Editing an antibody Fv against a NIPSNAP domain-containing protein

The target is a NIPSNAP domain-containing protein from Bacteroidota: MYLFVELWKPKQAWLDLSTAERAAYFEPLGPVIGGLVEQGLEIIGWSINDAVTDMRGDYTYIGAYRMPNLEFAETFEKMVRSVGWYDYFEQINARGPLMAPPDVLGHSIGL

The starting Fv has a heavy chain (HC) and a light chain (LC), each numbered sequentially: VH: QVQLQQSGADLVRPGASVKLSCTASGFTYTDKYIHWVKQRPEQGLEWIGRIYLETGATKYAPKFQDKATLTADTSSNTAYLQLSSLTSEDTAVYYCGRGRLPSSWGQGTTLTVSS VL: DIVMTQSQKLMSTSVGDRVSITCKASQIVKHYVAWYQQKPGQSPKPLIYLAEFRYTGVPDRFTGSGSGTDFTLTINNVQSDDLADYFCLQFLRTPWTFGAGTKLELK

In silico complex, binder last:
Amino acid sequence: MYLFVELWKPKQAWLDLSTAERAAYFEPLGPVIGGLVEQGLEIIGWSINDAVTDMRGDYTYIGAYRMPNLEFAETFEKMVRSVGWYDYFEQINARGPLMAPPDVLGHSIGL
Amino acid sequence: QVQLQQSGADLVRPGASVKLSCTASGFTYTDKYIHWVKQRPEQGLEWIGRIYLETGATKYAPKFQDKATLTADTSSNTAYLQLSSLTSEDTAVYYCGRGRLPSSWGQGTTLTVSS
Amino acid sequence: DIVMTQSQKLMSTSVGDRVSITCKASQIVKHYVAWYQQKPGQSPKPLIYLAEFRYTGVPDRFTGSGSGTDFTLTINNVQSDDLADYFCLQFLRTPWTFGAGTKLELK
């Protein structure tokens, strides 16, 4: 089981689109996401990043997922590129095996 | 596992209306869309439209906007396809499919319009 | 409406062969193509979504490729169980439209 987090914000190319063009871009993405869910994607949630929070990352949107394995995570990354996402959005990703908190802290201790 | 059970075969006269049903079982939070597809032997598959079971929101192919009415009963997770002013062109097998992109399909309902 | 054209209505093959089924869109549909299999008397079954991604349970011998307007479903090492009709679907824009289908049969 993998944990995957993405944070994104619009580029100027997105801001230059009309509202109708933005809606048309998103319309076919519903089926894509639905296909991923049928294949094992678990959407923990999406959110709009609060404007005021301590140590704020400079991104507008948050997506968090659980995924079956590394191969699925790599497939997800490929799909994000294939739909042209990065023409419109700046994004950072973080992913790794889902671990219990003591195991993560133990790793940090042993550095 | 989601299963879709469609209503049985129907024989109707021209000019009548018919209401076909599709009942989903084995819920998931993400798969409340039901699509309807018409199949004739020489015409292939035609997308009629979709309905979101939870809200009743619909989208139709323009070809079917005056022929088909999609409705839903959320308490029974049942979608309905009503076809009006039936003609011989409406003789077909009608499938329902679940998901944002239909992945689970019902067994099909054969509609025969004959005088 | 976007027309999806499958130029070959019938393809004859032998077990173990490699076959390629093509689908051409009348307008650019990017990667928004799915493939379905249908056997006689059965409902369609999904094979491929977003041009190249297999649904769970679909054997590796099925591969999808293409983008823009030209799409291909390739079946490697054809089995007798693969004899069916195959349909492409575009889902970029409503109304969603299917190709007319390609029937795969034994020689």

Nothing here is measured in the laboratory; all structures and binding effects are computational predictions.

The first design makes the edit HC R100V, and its predicted effect is strongly unfavorable for binding. In the starting design, this CDR-H3 arginine lies against target G30 and P31. With valine, the Fv has no reliable modelled position on the target. A short, branched side chain may cover this stretch of helix poorly. The arginine stays.

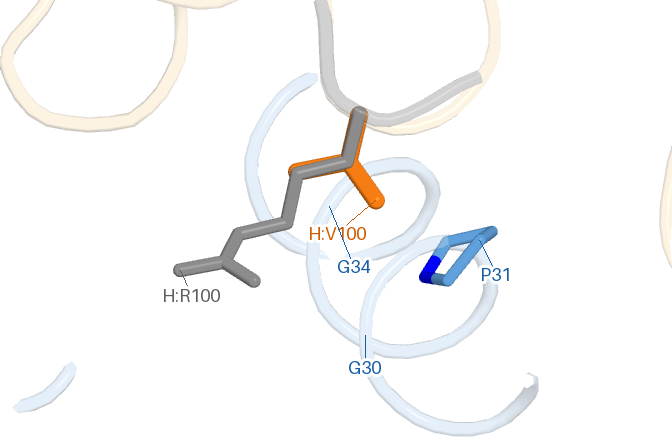
HC R100V laid onto the earlier pose, with the old side chain in gray, the new one in orange, and target G30, P31 and G34 in blue. Throughout, dashed lines are the polar contacts of just the one model drawn; some don't hold up in repeat predictions, and the text doesn't count them.

The effect of LC F91Y on predicted binding is negative. The phenylalanine, in CDR-L3, rests on target P31 and V32, both nonpolar. Tyrosine adds only a hydroxyl, yet the placement of the Fv becomes uncertain. Burying a polar group without a partner is costly, which could be the trouble here. The edit is dropped.

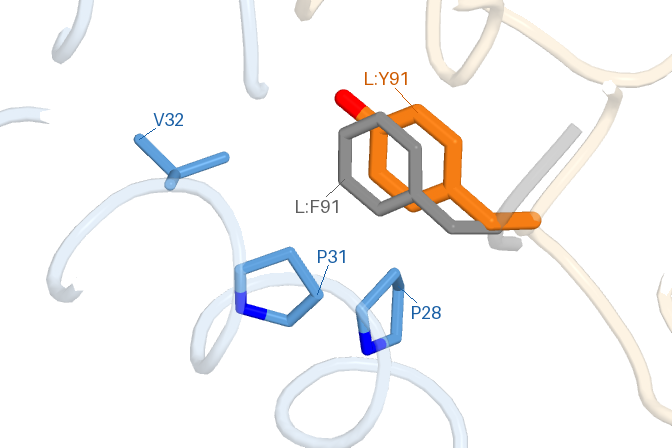
LC F91Y beside target P28, P31 and V32.

In this model, HC G99L appears to leave the binder much worse at binding the target. The CDR-H3 glycine only grazes target E38, and the leucine version yields no dependable complex. With so little contact to lose, the likelier explanation is that the loop needs glycine's small size or backbone freedom. Glycine is retained.

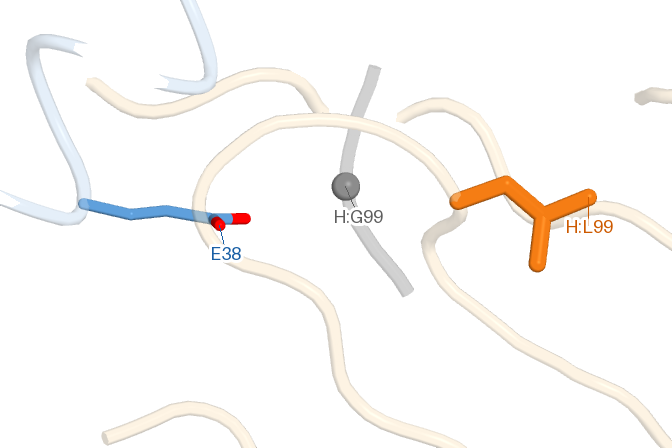
HC G99L superimposed on the earlier pose, with target E38.

For LC Y32V, the prediction is that binding is sharply down. This CDR-L1 tyrosine spreads across a hydrophobic patch formed by target P28, L29, V32 and V83. Valine is hydrophobic too, but probably too small to span the patch, and the Fv no longer settles convincingly. The starting Fv remains the best design so far.

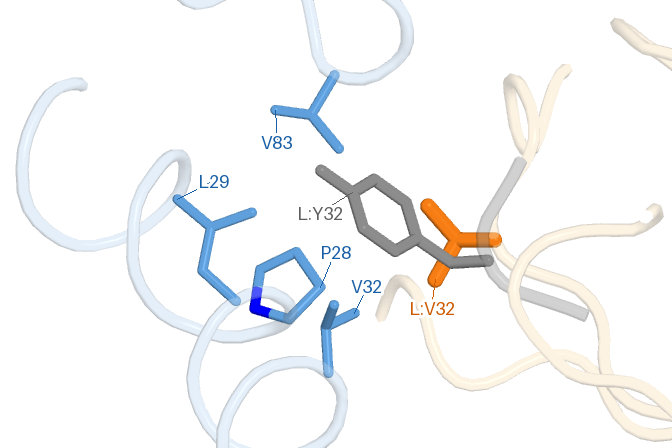
LC Y32V with target P28, L29, V32 and V83.

The next design pairs LC Y32S with LC F53P, and the computed effect is strongly unfavorable for binding. It removes the tyrosine ring from that same patch, along with the CDR-L2 ring that lies on target T75, K78 and M79. No trustworthy arrangement emerges. Lost nonpolar surface is a plausible cause, and proline may also distort the loop, but the blame cannot be divided. Neither edit is kept.

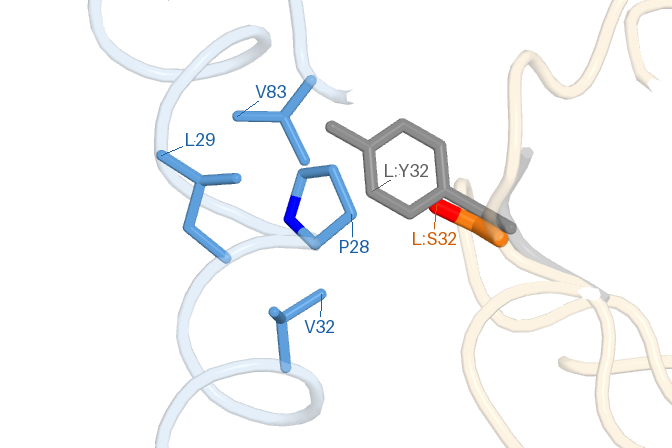
LC Y32S laid onto the earlier pose, near target P28, L29, V32 and V83.

The effect of HC R98S with LC T56S on modelled binding is strongly negative. HC R98, in CDR-H3, just brushes target E38, while LC T56, in CDR-L2, hydrogen-bonds to target Q39 through both backbone and side chain. Serine could in principle preserve that bonding, and the arginine may help shape its loop, but the new complex is too uncertain to check either idea. Both edits are discarded.

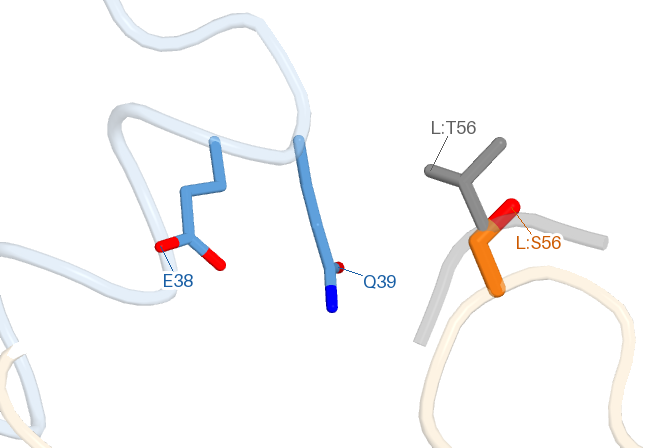
LC T56S next to target E38 and Q39.

In this model, HC A57E with HC R100W appears to leave the binder no better or worse at binding the target. HC position 57, in CDR-H2, makes no lasting contact as either residue. The tryptophan covers target G30 and P31, as arginine does, and extends to target G34. The wider contact brings the pair no evident gain, so the starting design stands.

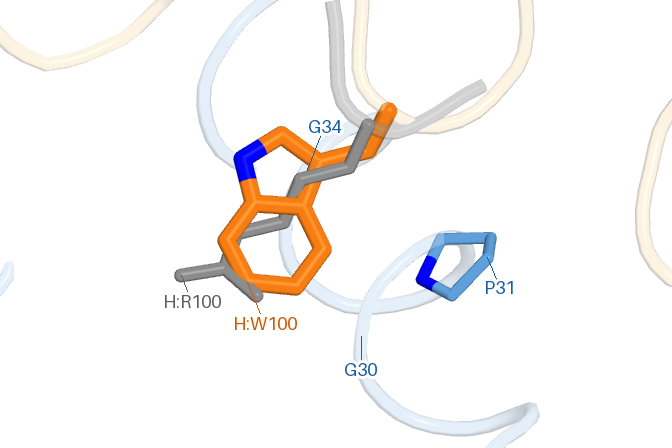
HC R100W with target G30, P31 and G34.

The call for LC Y32I is that predicted binding is down. Isoleucine replaces the ring lying on target P28, L29, V32 and V83, and the Fv cannot be placed with confidence. Together with the valine result, this suggests that the patch needs tyrosine's broad shape as well as a nonpolar surface. Tyrosine stays.

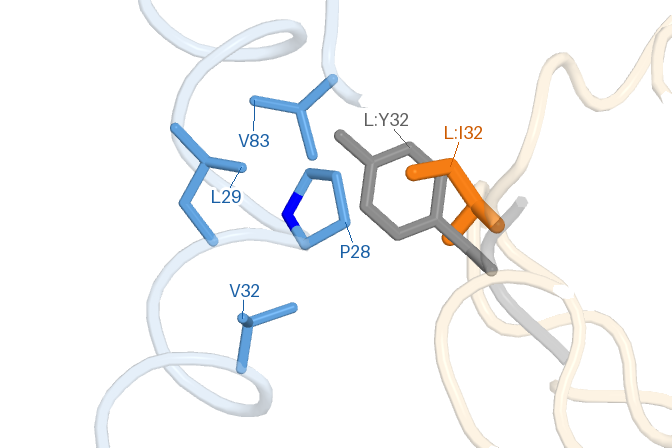
LC Y32I alongside target P28, L29, V32 and V83.

With LC F91M, the expected effect is strongly unfavorable for binding. Phenylalanine's contact with target P31 and V32 gives way to a poorly defined complex. Methionine is nonpolar but flexible, and it lacks the flat aromatic face that often stacks well on proline, which may account for the loss. The edit is set aside.

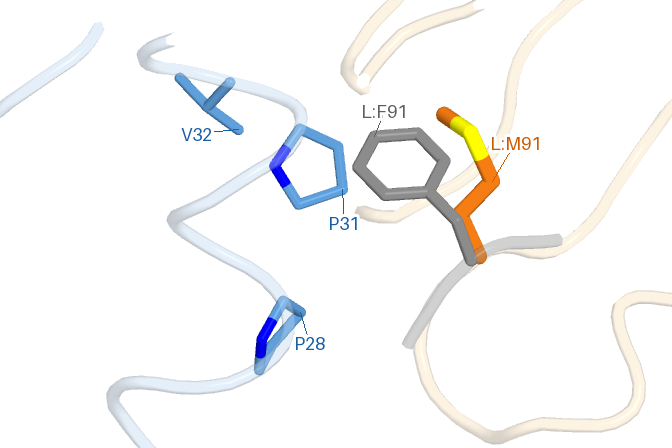
LC F91M near target P28, P31 and V32.

The effect of HC R100E on predicted binding is positive. Arginine lies against target G30 and P31, whereas glutamate in this design rests only on target G30, so the contacts do not explain the gain. The charge reversal may matter, although no salt bridge to the target appears. This becomes the best design so far, and HC E100 is carried forward.

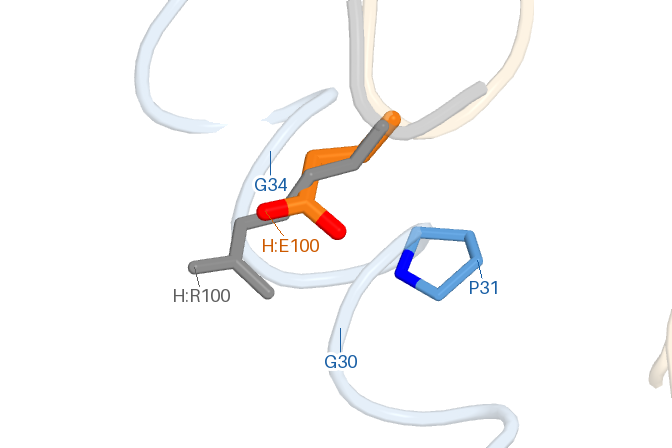
HC R100E beside target G30, P31 and G34.

In this model, adding LC L92V appears to leave the binder about as good at binding the target as before. Leucine and valine at this CDR-L3 position both merely skim target P28. Exchanging one marginal aliphatic contact for another presumably changes little, and the edit is not adopted.

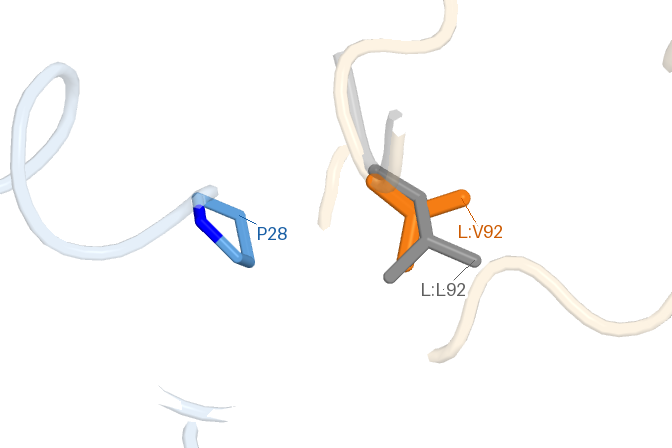
LC L92V with target P28.

For LC R93K, computed binding is flat. The CDR-L3 arginine has only a glancing contact with target E27, and lysine holds no steady contact at all. The positive charge is conserved and there seems to be little interaction to lose. The best design so far keeps its arginine.

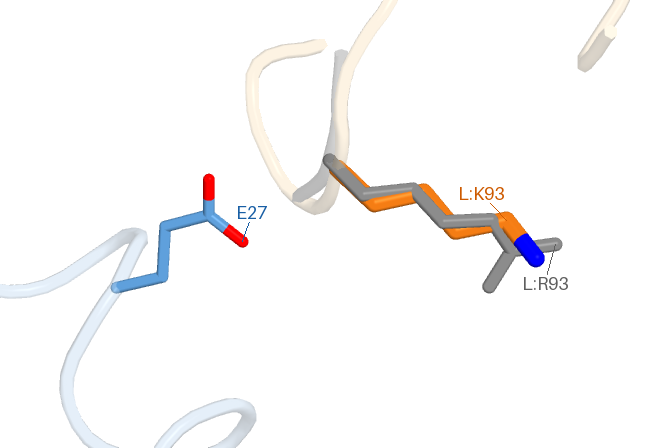
LC R93K with target E27.

The edit HC S103E has a predicted effect that is strongly unfavorable for binding. This CDR-H3 serine hydrogen-bonds to target E38. Glutamate would replace a small hydrogen-bond donor with a larger, negatively charged group facing another carboxylate. Repulsion or crowding is a reasonable inference, though the variant gives no reliable structure to confirm it. Serine is retained.

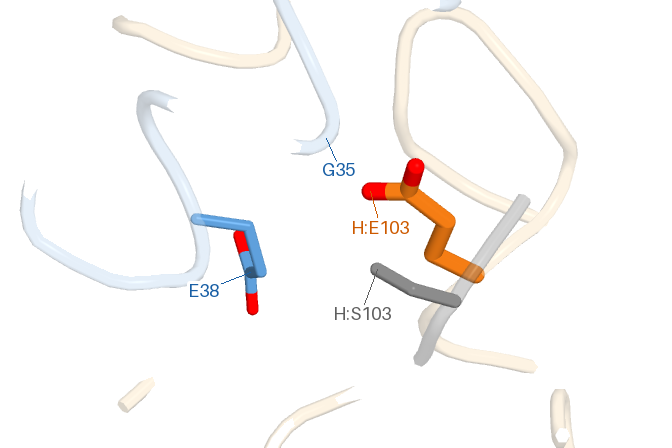
HC S103E near target G35 and E38.

The effect of LC F91W with LC L92Y on modelled binding is positive. Where phenylalanine touches target P31 and V32, tryptophan lies on target P28 and P31 and hydrogen-bonds to the backbone of target P28. The neighboring tyrosine packs against that same P28, which leucine hardly reaches. Aromatic rings seem well suited to these prolines, although neither edit is tested alone. Both join HC E100 in the best design so far.

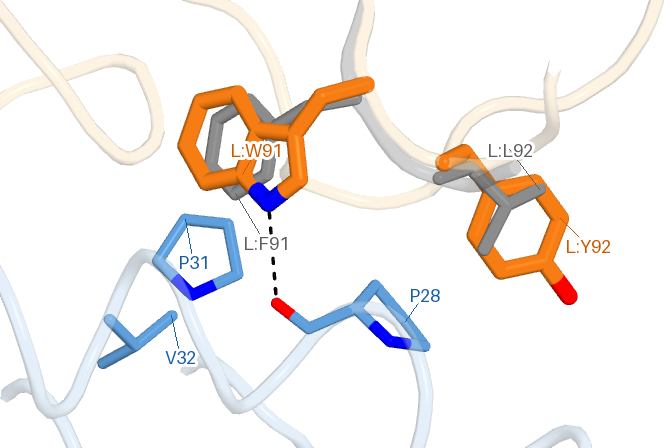
LC F91W and LC L92Y with target P28, P31 and V32.

In this model, LC Y55L appears to leave the binder better at binding the target. The CDR-L2 tyrosine makes faint contact with target E38 and Q39, and leucine keeps only the faint contact with target Q39. So small a change at the interface offers no clear reason for the improvement. The edit is carried forward.

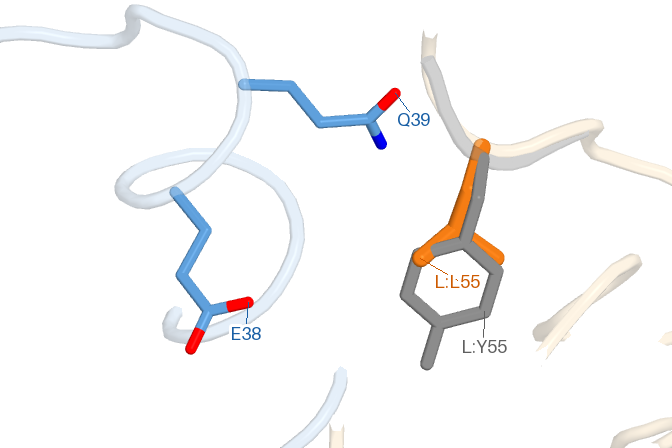
LC Y55L beside target E38 and Q39.

The call for HC E100I with LC R54H is that predicted binding is down. In the best design so far, the glutamate now lies along target G30, P31 and G34; isoleucine shifts to target P31, G34 and G35. LC position 54, in CDR-L2, only grazes target Q39 before and after. Isoleucine branches near the backbone, as valine does, so that shape may suit HC position 100 poorly, but the histidine could also be responsible. Both edits are dropped.

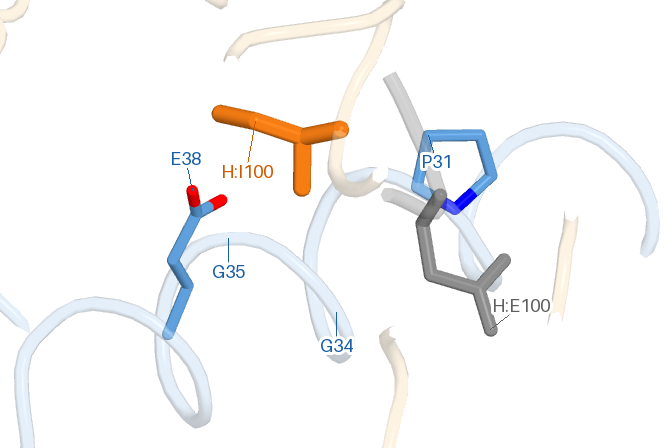
HC E100I, with the old binder laid onto the new pose, near target P31, G34, G35 and E38.

With LC H31K, the computed effect is favorable for binding. The CDR-L1 histidine rests against target S82 and hydrogen-bonds to its backbone. Lysine keeps the packing and gives up the hydrogen bond, so the contacts leave the gain unexplained, though they suggest that this bond is dispensable. The edit is kept.

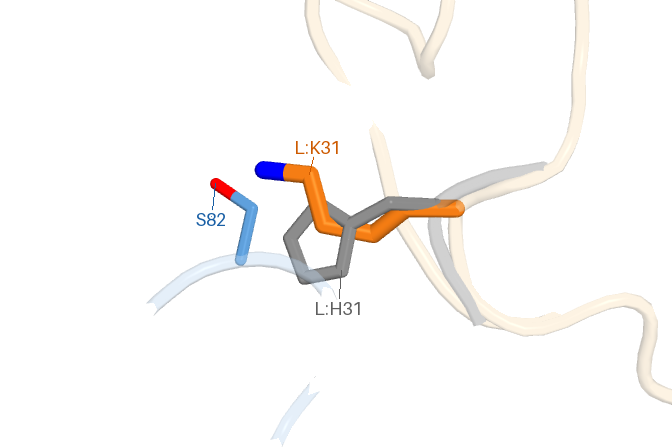
LC H31K next to target S82.

The best design overall carries HC R100E together with LC H31K, Y55L, F91W and L92Y. It is predicted to bind far better than the starting Fv, and its interface is modelled with confidence.

Its sequence is: VH: QVQLQQSGADLVRPGASVKLSCTASGFTYTDKYIHWVKQRPEQGLEWIGRIYLETGATKYAPKFQDKATLTADTSSNTAYLQLSSLTSEDTAVYYCGRGELPSSWGQGTTLTVSS VL: DIVMTQSQKLMSTSVGDRVSITCKASQIVKKYVAWYQQKPGQSPKPLIYLAEFRLTGVPDRFTGSGSGTDFTLTINNVQSDDLADYFCLQWYRTPWTFGAGTKLELK

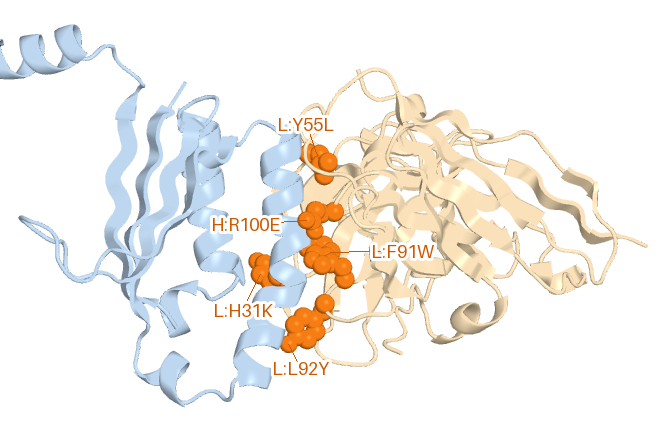
The whole final complex, with the target in pale blue, the binder in pale orange and the side chains that differ from the start as orange spheres.

Against this target, the predictions favor a binder that covers a helical, largely nonpolar surface with broad side chains, mostly from the LC. LC Y32 spans target P28, L29, V32 and V83, while LC W91, Y92 and W96 set aromatic rings against the patch formed by target P28 and P31. The support for LC W91 and Y92 applies to them as a pair. LC Y49, L50 and F53 gather around target M79, although none of them is edited alone.

At the polar edge, the predictions favor keeping a small hydrogen-bond donor at HC 103 for target E38, and the modelled interface uses LC Y49 and T56 to hydrogen-bond to target Q39. They also favor glycine at HC 99, glutamate at HC 100, leucine at LC 55 and lysine at LC 31, preferences that contacts alone would not reveal. Conservative edits at LC 92 and 93 make little predicted difference.

The changes predicted to weaken binding, and so the ones to avoid, are smaller aliphatic residues at LC 32, methionine or tyrosine at LC 91, a bulky residue such as leucine at HC 99, valine at HC 100, and glutamate facing target E38 from HC 103.